The target is a nuclear transport factor 2 family protein from Actinomycetes.

Target sequence: MALVKITTSETAFPGHDPERIAAALGELTYSAEGFAGSTVAPELTWVLFEQLPETAFLKATGTSSKPHYYVEVTTLRGAMTEPSKLDLGARITHELMMIEGCAPTEENAQRIWVRFLEIADGDLVVGGQATSLATLRALVAGEDTTMDQKITDPATFATAFDHALNSGDHDRLQALYDPEATMRTSDGSVVEGHDLVGQELKNLIAVQARLENRTRHVFRRGDVALIIVDYTLRITTPDGQQVDSRGTATNVLKHTPEHGWRMIIANPQGIA

Starting binder sequence: SSEENAAMRELITRDLLRDFLRALRAWAERNGYTLESLPNSEDPEINRQFDASIRYYRRTLRNIARFYQ

Predicted starting complex, target first:
Amino acid sequence: MALVKITTSETAFPGHDPERIAAALGELTYSAEGFAGSTVAPELTWVLFEQLPETAFLKATGTSSKPHYYVEVTTLRGAMTEPSKLDLGARITHELMMIEGCAPTEENAQRIWVRFLEIADGDLVVGGQATSLATLRALVAGEDTTMDQKITDPATFATAFDHALNSGDHDRLQALYDPEATMRTSDGSVVEGHDLVGQELKNLIAVQARLENRTRHVFRRGDVALIIVDYTLRITTPDGQQVDSRGTATNVLKHTPEHGWRMIIANPQGIA
Amino acid sequence: SSEENAAMRELITRDLLRDFLRALRAWAERNGYTLESLPNSEDPEINRQFDASIRYYRRTLRNIARFYQ
Repeated sequence: MALVKITTSETAFPGHDPERIAAALGELTYSAEGFAGSTVAPELTWVLFEQLPETAFLKATGTSSKPHYYVEVTTLRGAMTEPSKLDLGARITHELMMIEGCAPTEENAQRIWVRFLEIADGDLVVGGQATSLATLRALVAGEDTTMDQKITDPATFATAFDHALNSGDHDRLQALYDPEATMRTSDGSVVEGHDLVGQELKNLIAVQARLENRTRHVFRRGDVALIIVDYTLRITTPDGQQVDSRGTATNVLKHTPEHGWRMIIANPQGIA
Repeated sequence: SSEENAAMRELITRDLLRDFLRALRAWAERNGYTLESLPNSEDPEINRQFDASIRYYRRTLRNIARFYQ
């Protein structure tokens, strides 16, 4: 759930489709909230254009020959961190310079201001109900649970896995594994079967793991698929510090008509 | 956690470079250049803006990547 309001001059965006601009800026925003790949988050990400006559958007020095952009990004408190705000701010700035077609210089970037606003839990009412970051995260996770009964395309598996893990719902996450799956753990050992794999998945949820997958390759042969996935994993240590890692996983999926595609061999360490 | 910070710096560098190159390409094309022809411009204003763009990219990367030192 995010609001992106762009206040600029009426001469901004000549020849550009507002739906495409809104989609691009919206996707940057809900991805920064950790909702990349969600089909719900785009519906909950509103982009507002306020394009003003030149006489209504002035600097203290008067009119300018170039458009200026005031972007307000409103999210629920806790959805973003200081580094994620800087990253999103830089990405919005690059996107607007790309759309305008100006050189990506500091002088041109200074015409784009990105402001972050946060809404505390209970300070936003949606559909007559108070909402919170936890409610939003559950709604995004519930989309994956209630709408995502089985995976029919192995190319979408890594994104579905992100959503299941990031939801904190152990049963949803474990449903993505074949009951006889094998998994290579962080110490290099291998665990097999429902109970031992289930315990490893509980451990990931317990450290508040957050995962971002990007599928590099999908190699399908019948009811078996090898997926090569680049990932970033963030965990929270017991002392509250966030620890980030990345890798390339080599995972094997197996398809059945009843359950769709599920993990049968999990190897997050790849060739290591 | 310096190994994990190095991994995050690499990811951020990749994403920021991609975004920067998209913006630089759009500007180059609007002015009749490609990314390949841009460094060989004889136009002093294009050269000034190209150099300023490189400085902006380096500053942006440094400001974000330092959170992962």

All structures and binding outcomes described here are computed predictions, and none has been measured experimentally.

The first variant makes two edits in the binder's first helix, F20Y and A23Q. In the starting design, which serves as the template, F20 rests on target P104, and A23 on target M98 and P104. Computed binding goes down sharply. Both new side chains meet target H94 and leave P104, and binder R22 loses its salt bridge to target E95. The added bulk and polarity may disturb a close fit, though neither edit can be blamed alone.

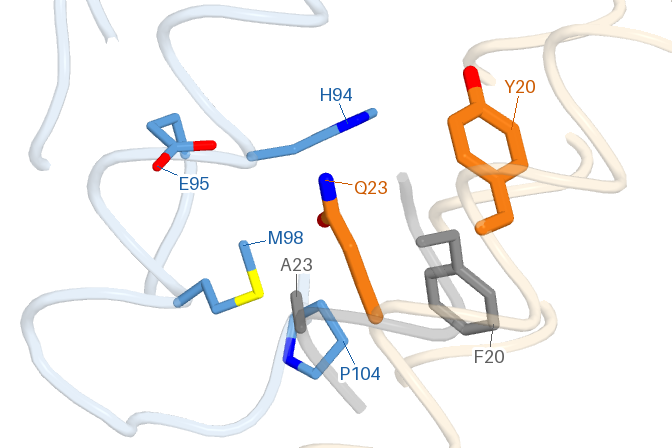
F20Y and A23Q beside target H94, E95, M98 and P104, with old side chains gray, new ones orange and target residues blue. In every panel, a dashed line is a polar contact in that particular model; the text follows the consensus of the predictions, so the two can differ.

Y56E, in the second helix, replaces a tyrosine that lies against target H94, M97, P104, T105, E106 and A109. The edit is predicted to impair binding severely, and the binder can no longer be placed reliably. Glutamate probably cannot cover this patch as a broad ring does, and it would bring a negative charge near target E106.

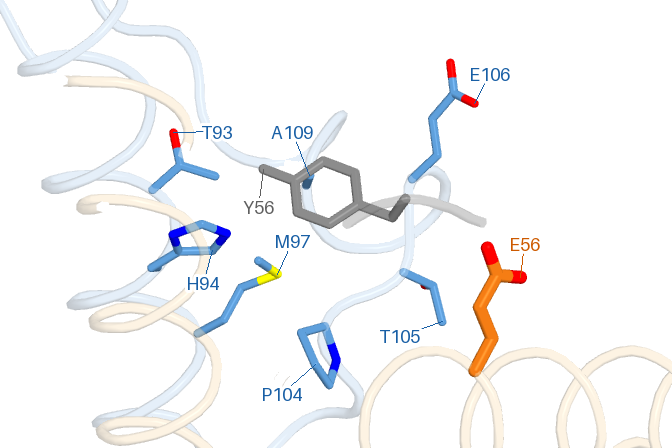
Y56E laid onto the template's pose, among target residues including H94, M97, P104 and E106.

Farther along the second helix, I64P changes a residue that touches target L86. The modelled interaction gets much weaker, with no dependable bound arrangement. Proline lacks the backbone NH needed for helical hydrogen bonding, so it may distort this end of the helix as well as remove a hydrophobic contact.

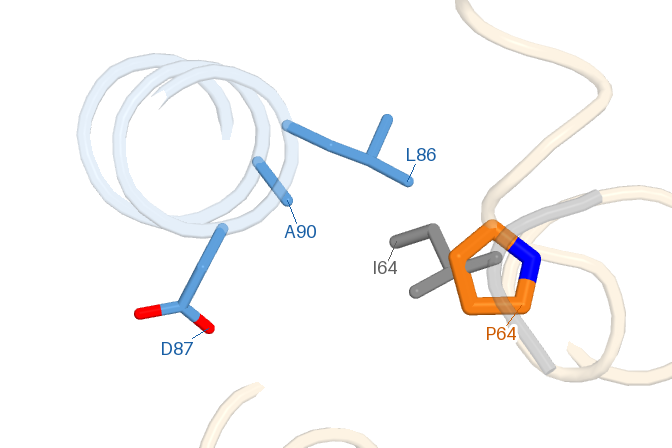
I64P near target L86, D87 and A90.

E4M and R22Y come together in the first helix. E4 has no consistent partner on the target, while R22 forms a salt bridge with target E95 and leans on M98. The pair is expected to hurt binding. M4 reaches target V243, but Y22 only grazes M98 and cannot make the salt bridge. Losing that charge pair plausibly outweighs the new contact.

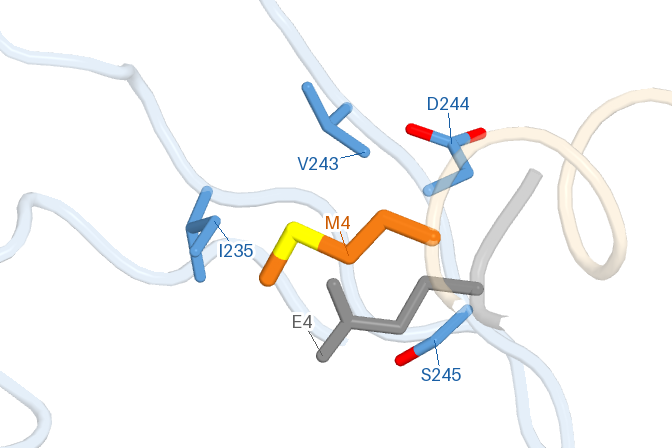
E4M with target I235, V243, D244 and S245.

W27F changes a first-helix ring that sits against the target loop at G101, C102 and A103. Computed binding goes up, and this variant becomes the template. F27 keeps the contacts with C102 and A103 and gives up G101. The smaller ring may fit the loop more comfortably, although the contacts alone do not explain the gain.

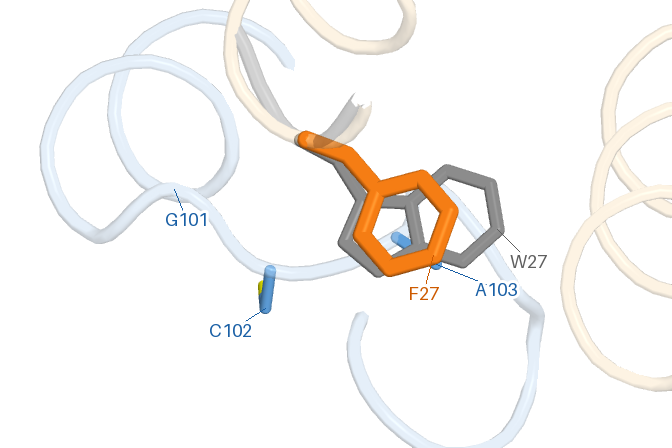
W27F against target G101, C102 and A103.

F20H returns to the first-helix phenylalanine resting on target P104. It is predicted to improve binding and is carried forward with F27. H20 still touches P104, and now also lies against target H94 and hydrogen-bonds to it. Histidine seems to offer a polar group on a ring compact enough for this space, which the longer tyrosine tried earlier may not.

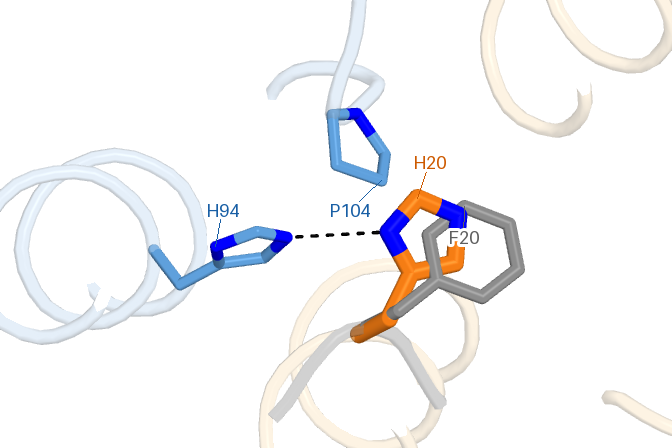
F20H with target H94 and P104.

The next variant combines R22I and F27T in the first helix. R22 engages target E95 and M98, and F27 covers target C102 and A103. Computed binding falls steeply, and no trustworthy placement emerges. Isoleucine cannot form the salt bridge, threonine lacks the ring's reach, and both are β-branched residues, which can be awkward in helices. Any of these could contribute.

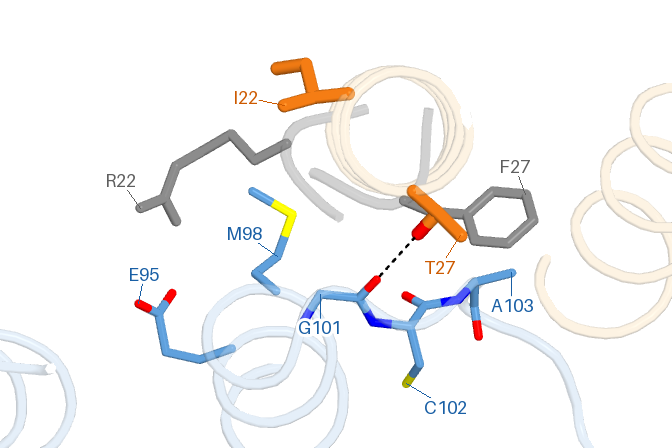
R22I and F27T near target E95, M98, G101, C102 and A103.

R30K alters a first-helix arginine that hydrogen-bonds to the backbone of target E100 and touches G101. Predicted binding is essentially unchanged, so the template keeps R30. Lysine makes the same contacts, suggesting that either long, positively charged donor can serve here.

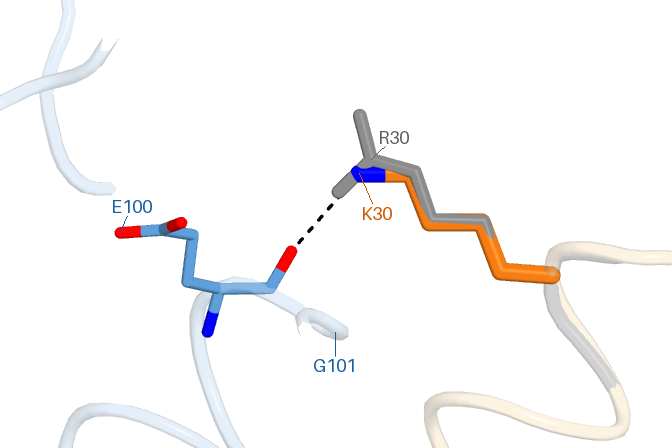
R30K beside target E100 and G101, with the old binder laid onto the new pose.

S53Q and F67M both fall in the second helix, where S53 sits against target P104 and F67 against target E82, P83 and L86. Together they are expected to hurt binding greatly, leaving the binder's position uncertain. Glutamine may crowd the proline, and methionine may be a poor substitute for the flat ring, but this variant cannot separate the two effects.

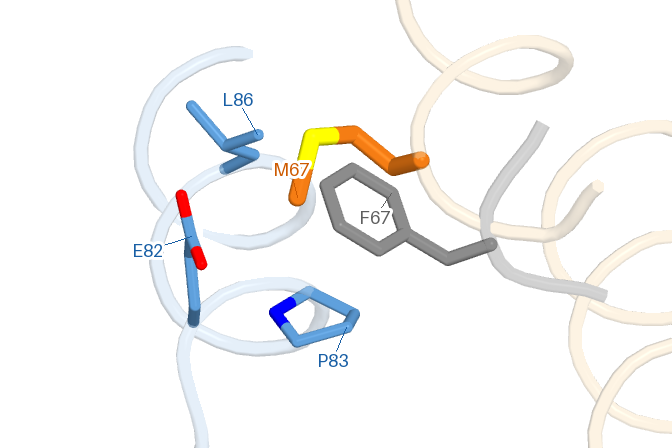
F67M with target E82, P83 and L86.

S53N changes only the serine next to target P104. The modelled interaction becomes far weaker, again without a reliable bound structure. Both amide replacements are larger than serine, so limited room against the target loop is a reasonable reading of the two variants.

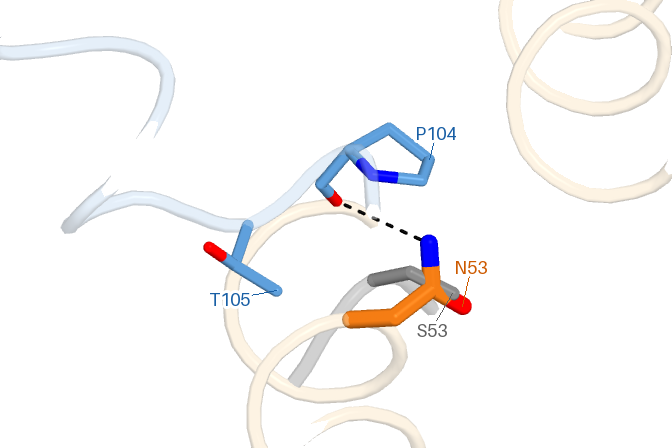
S53N beside target P104 and T105.

L16F and A23V enlarge two first-helix residues. L16 only brushes target A90 and H94, while A23 contacts target M98 and P104. Computed binding goes down. F16 now rests on H94, and V23 adds target H94 and M97, but binder D19 loses its salt bridge to target R91 and binder A26 leaves M98. The extra bulk appears to make local contacts at the expense of neighboring ones.

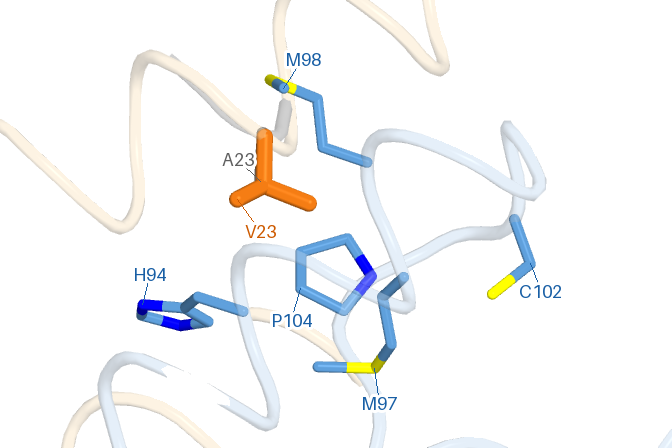
A23V among target H94, M97, M98, C102 and P104, with the old binder laid onto the new pose.

I12F and L16A involve first-helix residues with only glancing contacts, I12 with target D87 and L16 with target A90 and H94. This variant is predicted to impair binding heavily. F12 settles on D87, A16 has no lasting contact, and the binder shifts. Binder H20 loses its hold on target H94, and binder Q49 leaves target A103. That displacement probably costs more than the new ring contact provides.

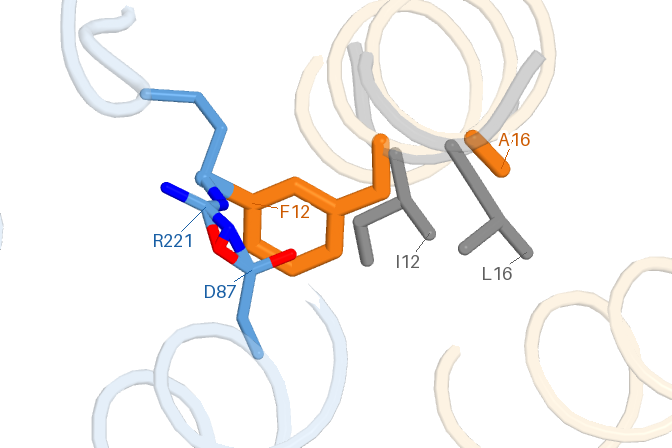
I12F and L16A with target D87 and R221, the old binder laid onto the new pose.

I64V shortens the second-helix isoleucine, which in the current template touches target L86 and D87. The modelled interaction gets weaker. Valine, just one carbon smaller, makes no consistent contact with the target. Reach therefore seems to matter here, apart from any backbone distortion that proline might cause.

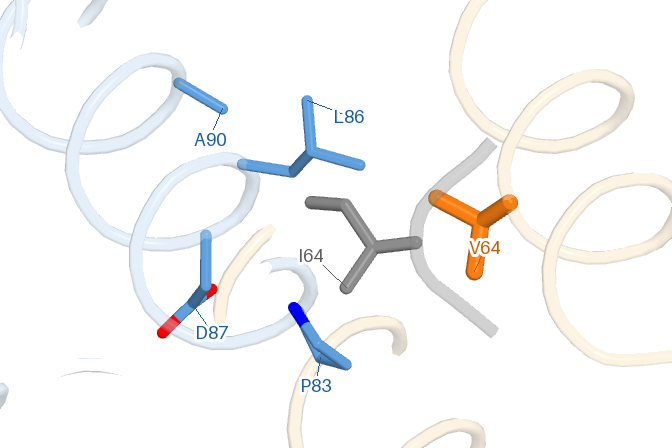
I64V near target P83, L86, D87 and A90.

D15N and Y57F place one edit in each helix. D15 lies against target R91 and forms a salt bridge with it, whereas Y57 has no regular target partner. The pair is expected to help binding, and both edits enter the template. N15 stays against R91 without the salt bridge, and F57 likewise finds no regular partner. These contacts do not account for the gain, and neither edit can be credited alone.

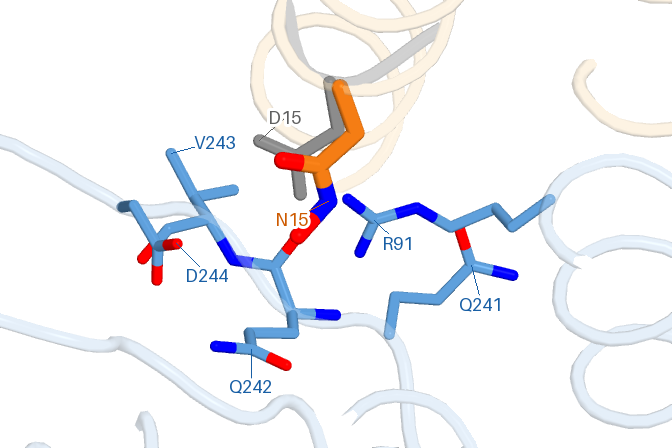
D15N with target R91 and Q241 to D244, the old binder laid onto the new pose.

Y56N revisits the second-helix tyrosine spanning target H94, M97, P104, T105, E106 and A109. Computed binding drops a long way. N56 hydrogen-bonds to the backbone of P104 and touches T105 and E106, but the binder moves, separating its H20 side-chain packing from target H94, its Q49 from target A103 and its I64 from target L86. As with glutamate, a smaller polar side chain seems unable to replace the ring's broad surface.

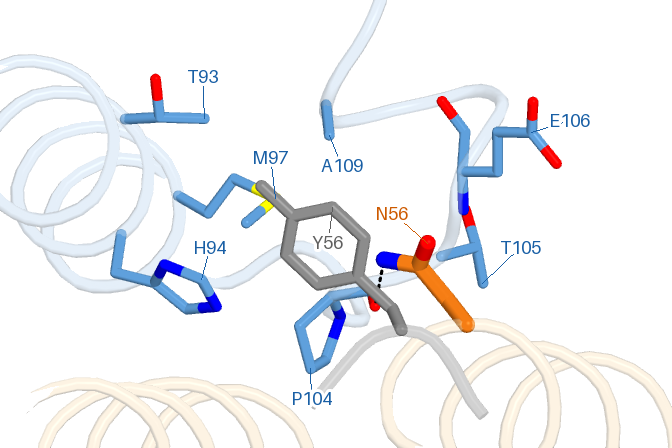
Y56N among target residues including H94, M97, P104, T105 and E106.

A23S adds a hydroxyl to the first-helix alanine nestled against target M98 and P104. The edit is predicted to impair binding. S23 keeps those contacts and hydrogen-bonds to the backbone of target H94, but binder H20 loses both its hydrogen bond and its packing with H94. The new bond apparently displaces a more useful interaction.

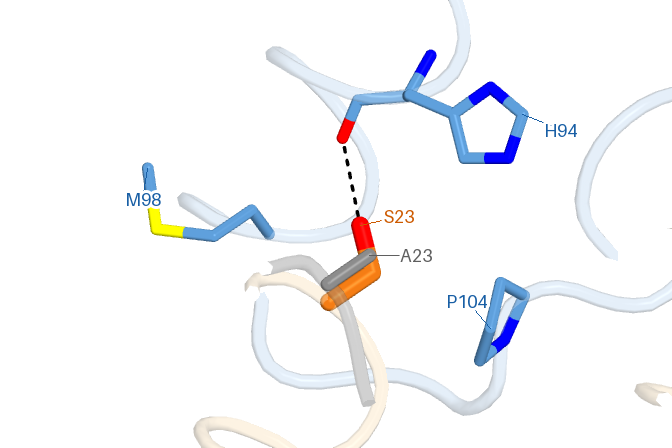
A23S with target H94, M98 and P104.

The best design overall carries D15N, F20H, W27F and Y57F, and its predicted binding is far better than that of the starting binder.

Final binder sequence: SSEENAAMRELITRNLLRDHLRALRAFAERNGYTLESLPNSEDPEINRQFDASIRYFRRTLRNIARFYQ

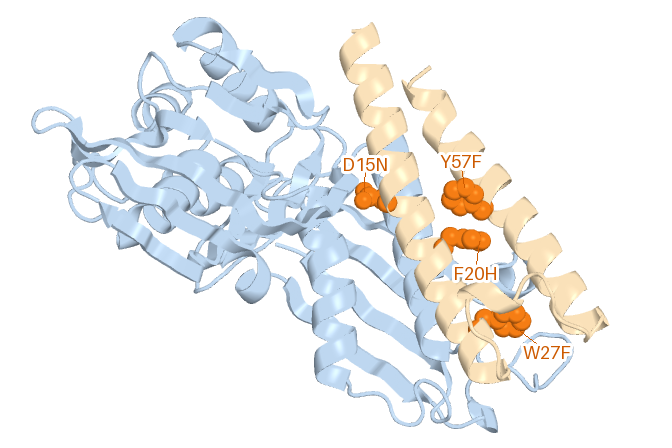
The whole final complex, with the target pale blue, the binder pale orange and side chains that differ from the start as orange spheres.

The predictions favor a binder whose two helices fit closely around the target's H94, M98 and the loop containing P104. On the binder, they favor a broad tyrosine ring at 56, a histidine at 20 that can hydrogen-bond to target H94, and phenylalanine over tryptophan at 27. Small residues appear to suit the positions beside target P104, with alanine at 23 and serine at 53. Isoleucine at 64 supplies the reach to target L86. Binder R22, paired with target E95, and binder F67, against target P83 and L86, also look worth keeping, although neither is edited in isolation. Position 30 accepts arginine or lysine, and N15 and F57 are supported only as a pair.

The predictions argue against smaller polar residues at 56, larger ones at 23 or 53, and proline or valine at 64. They also caution against judging an edit by the contact it adds: on this target, a new hydrogen bond or packing contact often comes with the loss of existing ones nearby, and with weaker computed binding.